Biochemist: A tryptophan set among methionines and aromatic rings marks the site on our target, Group 2 truncated hemoglobin GlbO.

The target sequence is: MTGEPNTSPPTPPAPETPARTFYDEVGGAETFRRLTAVFYTEVARDEVLRPLYPEEDLAPAERRMRMFLEQYWGGPRTYSDERGHPRLRMRHNPFRVGPIERDAWLRCMHTAIASIDEETLDAPHRRALIDYMEMAAQSMMNSPI

The starting minibinder, 63 residues long, is: MMTEAERLIDIIENSPDPEARLKAAFQAWFLNIDGGLGADSEEEFRRLYDVFFNQLVELRDAQ

How do they meet?

Structural biologist: That tryptophan is the target's Trp105. The binder's second helix lies against it and its neighbours, while the third runs past target Phe68, Tyr72 and Tyr79. All structures and effects here come from computation, with no experimental measurement.

Biochemist: The first step changes binder Met2 to Val and Lys23 to Arg. What happens?

Structural biologist: It ranks lower than the start, which remains our baseline, the best design so far. Lys23 in the second helix rests on target Ser139, while Met2 only grazes target Arg91. The variant has no reliable placement on the target, so the cause is unclear.

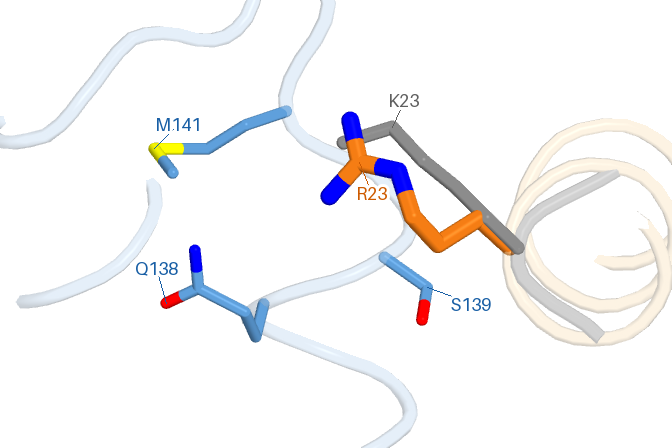
Binder Lys23 to Arg, with the old side chain gray, the new one orange, and target Gln138, Ser139 and Met141 blue. Throughout, dashed lines are the polar contacts of just the one model drawn; the text goes by what most predictions agree on, which may be fewer bonds.

Biochemist: What about Leu31 to Arg with Phe53 to His?

Structural biologist: That is predicted to be strongly deleterious. Leu31 has no consistent partner, but Phe53 in the third helix lies against target Phe68 and Gln71. A more polar ring may suit that patch poorly, though the new contacts are too uncertain to tell.

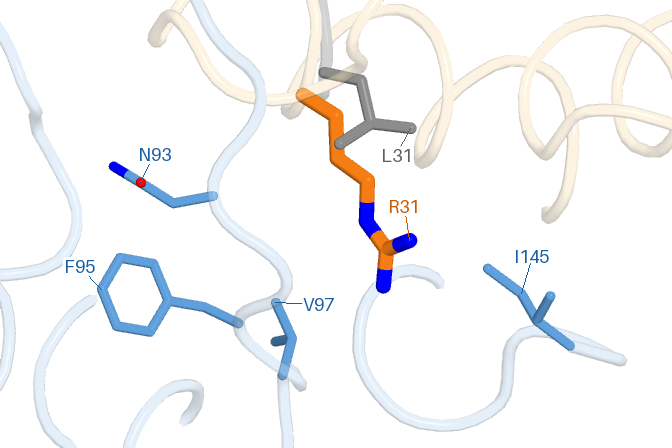
Binder Leu31 to Arg, near target Asn93, Phe95 and Val97.

Biochemist: And Phe26 to Asn with Arg46 to Glu?

Structural biologist: It ranks far lower, with no dependable docking. Phe26 covers target Tyr132, Met135, Ala136 and Ser139, a largely nonpolar surface that a small amide would probably leave exposed. The charge reversal at 46, at the edge of target Arg83, could also contribute.

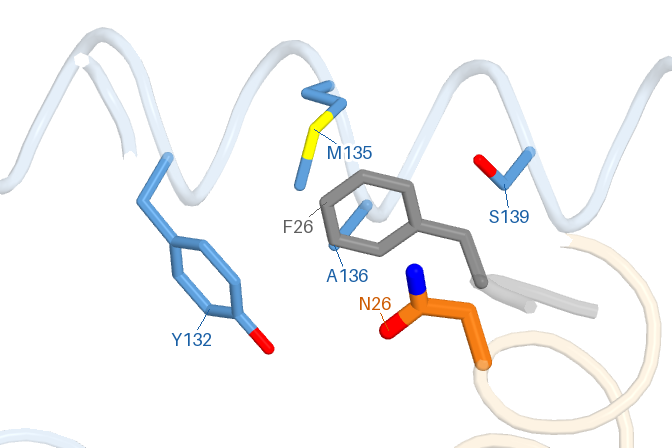
Binder Phe26 to Asn, beside target Tyr132, Met135, Ala136 and Ser139.

Biochemist: How do Ile33 to Phe and Val57 to Lys fare?

Structural biologist: They rank far below the baseline. Ile33 fits among target Arg64, Met65, Phe68 and Tyr79, whereas Val57 just brushes target Tyr72. A rigid ring may be too bulky at 33, but no trustworthy arrangement emerges to check that.

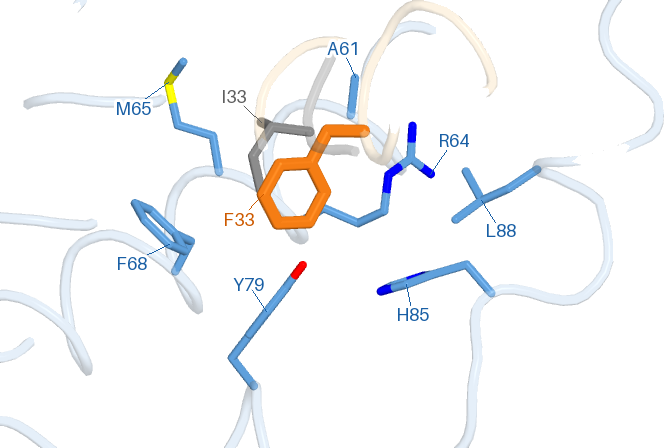
Binder Ile33 to Phe, among target Arg64, Met65, Phe68 and Tyr79.

Biochemist: Next come Glu4 to Met and Gln27 to Arg.

Structural biologist: The pair is predicted to be highly deleterious. Glu4 in the first helix makes no lasting contact, while Gln27 hydrogen bonds to the backbone of target Ser139. A longer, charged arginine might not preserve that geometry, although the variant cannot be placed with confidence.

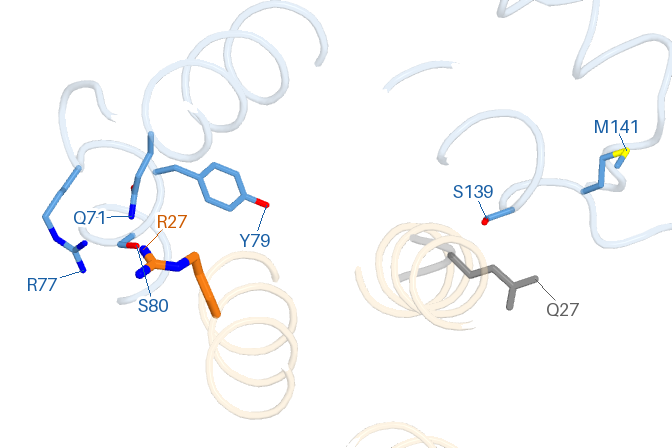
Binder Gln27 to Arg, overlaid on the earlier pose, with target residues including Ser139 and Met141.

Biochemist: What of Glu4 to Ser with Tyr49 to Phe?

Structural biologist: This also ranks far lower, and its position on the target is unresolved. Tyr49 in the third helix touches target Tyr79, Ser80 and Arg83 and hydrogen bonds to Ser80. Phenylalanine lacks only the hydroxyl, suggesting that group matters, though the change at 4 cannot be excluded.

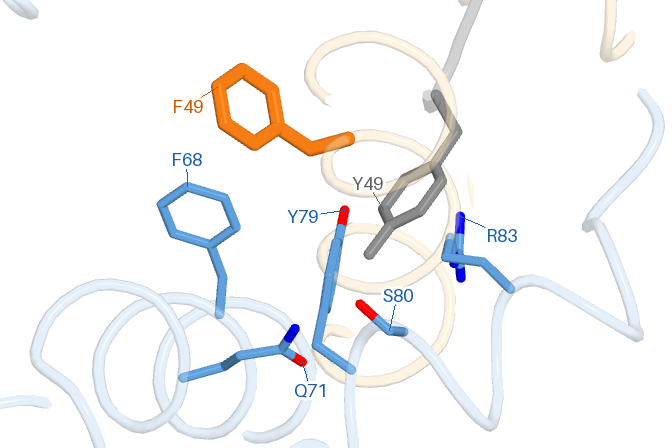
Binder Tyr49 to Phe, overlaid on the earlier pose, near target Tyr79, Ser80 and Arg83.

Biochemist: Suppose we take Trp29 to Phe and Gly36 to Gln.

Structural biologist: The predicted effect is deleterious. Trp29 spans target Met65, Phe68, Trp105, Tyr132 and Ala136, and a smaller ring would probably fill that pocket less well. Losing glycine could also strain the binder's loop. Without a settled complex, both remain possibilities.

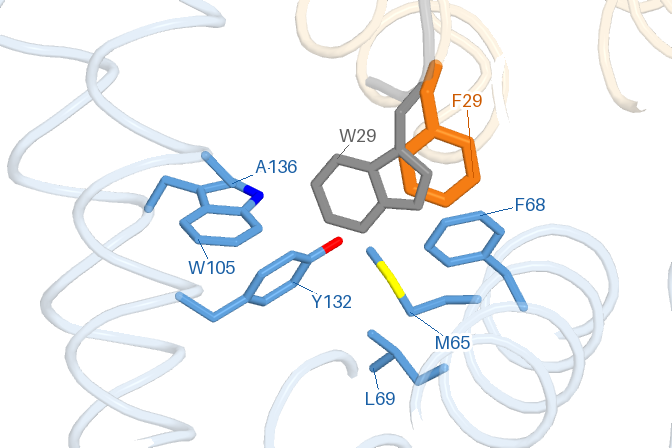
Binder Trp29 to Phe, among target Met65, Phe68, Trp105 and Tyr132.

Biochemist: And the neighbouring changes Leu31 to Gln and Asn32 to Gln?

Structural biologist: Together they rank lower. Of the original residues, only Asn32 has a steady contact, a hydrogen bond to target Tyr79. An extra methylene could misalign its amide, but the variant's contacts cannot be read reliably.

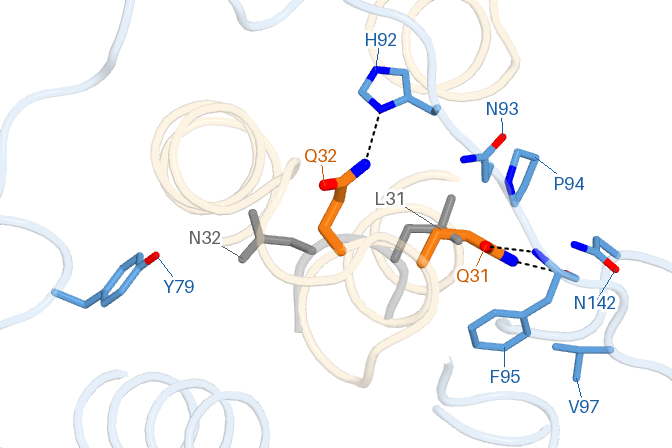
Binder Asn32 to Gln and Leu31 to Gln, with target Tyr79, Asn93 and Phe95.

Biochemist: What follows from Asp34 to Arg with Arg46 to Lys?

Structural biologist: This step is predicted to be strongly beneficial and becomes the baseline. Asp34, at the end of the second helix, hydrogen bonds to target Tyr40 and Tyr53. Arginine instead bonds to the backbone of target Leu52 and Asn93 and lies along Leu52, Tyr53, Pro54 and Phe95. Its reach and hydrogen bond donors seem well suited to bridging those segments. Lys46 also settles against target Arg83, so the credit may be shared.

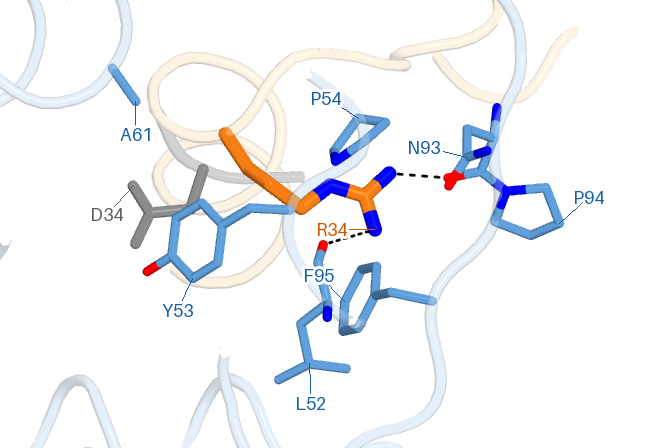
Binder Asp34 to Arg, with target Leu52, Tyr53, Asn93 and Phe95.

Biochemist: From there, what do Gln27 to His and Phe45 to Trp do?

Structural biologist: The design ranks much lower. In the baseline, Gln27 contacts target Phe95 and Met140 and bonds to the Met141 backbone. Histidine trades these for target Ser143 and Ile145. Trp45 gains contacts with target Arg83 and Pro86, so new contacts alone do not guarantee improvement.

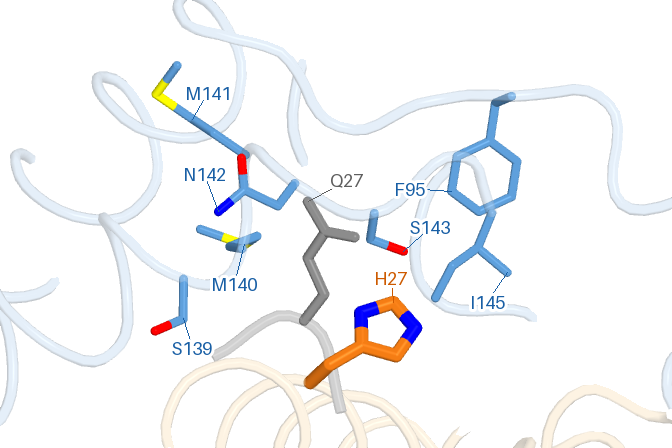
Binder Gln27 to His, near target Phe95, Met140, Met141 and Ser143.

Biochemist: How about Arg34 to Asn with Leu37 to Ile?

Structural biologist: A large deleterious effect is predicted. Asn34 keeps only target Tyr53, losing the backbone bonds, and binder Trp29 loses target Tyr132 and Ala136. Loop position 37 is peripheral either way, which points to the shorter side chain at 34.

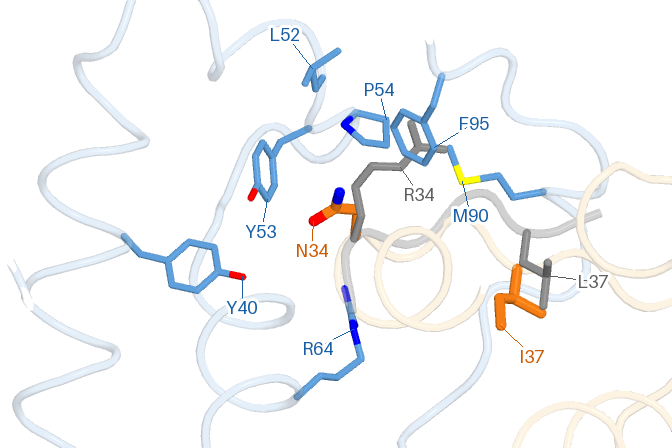
Binder Arg34 to Asn and Leu37 to Ile, with target Leu52, Tyr53, Met90 and Phe95.

Biochemist: And Phe30 to Met with Ala39 to Phe?

Structural biologist: That ranks far lower and yields no convincing complex. Phe30 sits against target Phe95 and Met140, where flexible methionine may be a poor substitute for a flat ring. Ala39 has no regular partner, but added bulk in its loop could interfere too.

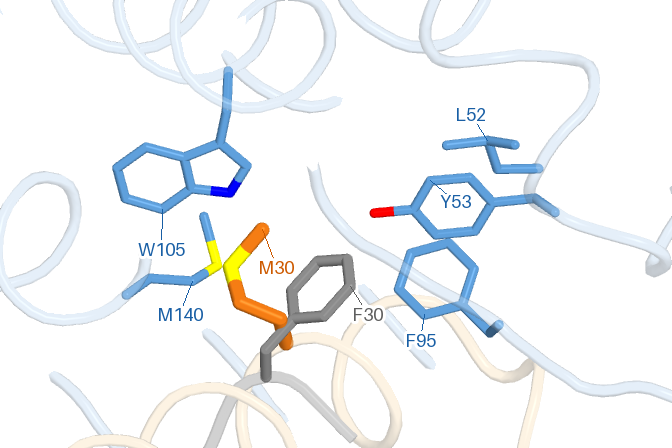
Binder Phe30 to Met, among target Leu52, Phe95, Trp105 and Met140.

Biochemist: Where do Leu22 to Lys and Asn32 to Phe land?

Structural biologist: They rank higher, and both carry forward. Position 22 touches target Met135 before and after. Phe32 gives up the hydrogen bond to target Tyr79, keeps its backbone bond to Arg64, and leans on Arg64 and Glu82. A ring may offer packing that the earlier glutamine could not. The whole binder shifts, however, which blurs the attribution.

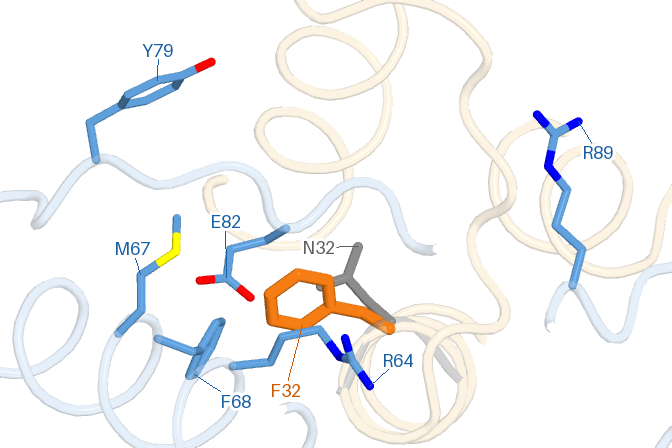
Binder Asn32 to Phe, beside target Arg64, Tyr79 and Glu82.

Biochemist: What if Trp29 to Phe is paired with Phe53 to Ile?

Structural biologist: The combination is predicted to be severely deleterious. Phe29 retains only target Phe68 from the tryptophan's pocket, and Ile53 loses target Tyr72. The binder moves, its Phe30 taking over target Trp105 and Ala136 while its Gln27 loses its bonds to the target backbone. Both steps that shrink position 29 suggest the larger ring helps seat this helix.

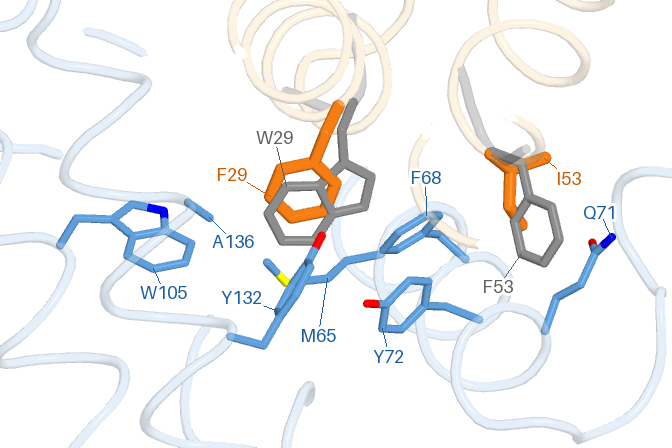
Binder Trp29 to Phe and Phe53 to Ile, with target Phe68, Tyr72 and Trp105.

Biochemist: Then Lys22 to Thr with Arg60 to Glu?

Structural biologist: It ranks below the baseline. Arg60, near the end of the third helix, bonds to the backbone of target Tyr72 and rests on Tyr72 and Trp73. Glutamate's side chain cannot donate that bond and hardly reaches Tyr72. Thr22 also loses target Met135, so either change could be responsible.

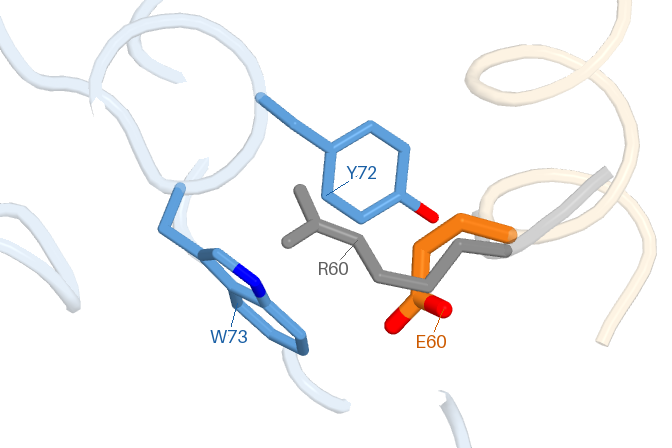
Binder Arg60 to Glu, beside target Tyr72 and Trp73.

Biochemist: What about Ile33 to Leu with Phe45 to Asp?

Structural biologist: This is predicted to be beneficial, and both changes are kept. Leu33 loses target Ala61 but holds Met65 and the backbone bond to Arg64. Asp45 swaps packing against target Arg83 for a salt bridge with Arg87, plausibly a better match for that arginine-rich loop. Binder Phe30 and Leu31 also pick up target Phe95, though the two changes' contributions cannot be separated.

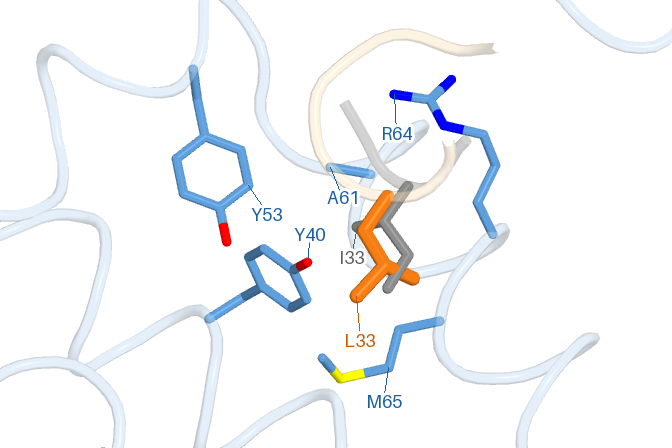
Binder Ile33 to Leu, near target Ala61, Arg64 and Met65.

Biochemist: Which design ranks highest overall?

Structural biologist: The one combining Leu22 to Lys, Asn32 to Phe, Ile33 to Leu, Asp34 to Arg, Phe45 to Asp and Arg46 to Lys. It ranks far above the start, and its interface is predicted with confidence.

Its sequence is: MMTEAERLIDIIENSPDPEARKKAAFQAWFLFLRGGLGADSEEEDKRLYDVFFNQLVELRDAQ

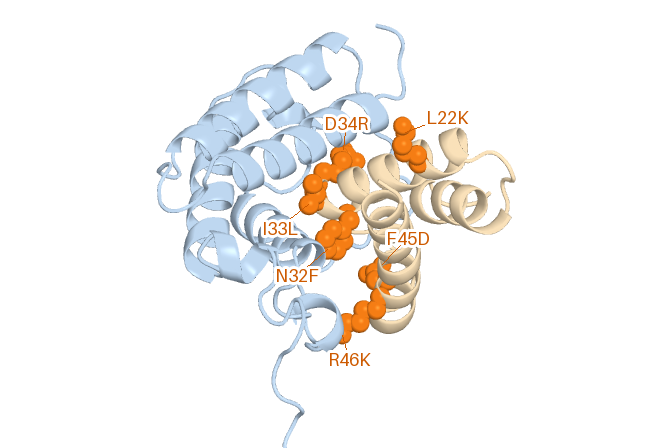
The final complex, with the target pale blue, the binder pale orange, and side chains differing from the start as orange spheres.

Biochemist: So what does this target want from a binder?

Structural biologist: The predictions favor an aromatic core on the second helix: Phe26 against target Tyr132 and Met135, Trp29 reaching target Trp105, and Phe30 against target Phe95 and Met140. Beside it, they favor Gln27 and Arg34 bonding to the target backbone, a ring at 32 by target Arg64, and an aliphatic residue at 33 by target Met65.

On the third helix, they favor Tyr49 and Phe53 around target Phe68 and Gln71, Arg60 at target Tyr72, and Lys46 alongside an acidic residue at 45 facing target Arg87. They disfavor shrinking the core aromatics, shortening 34, crowding 33, replacing Gln27 with arginine or histidine, removing the hydroxyl at 49 and reversing the charge at 60. Since the changes all come in pairs, each single-position preference remains an inference.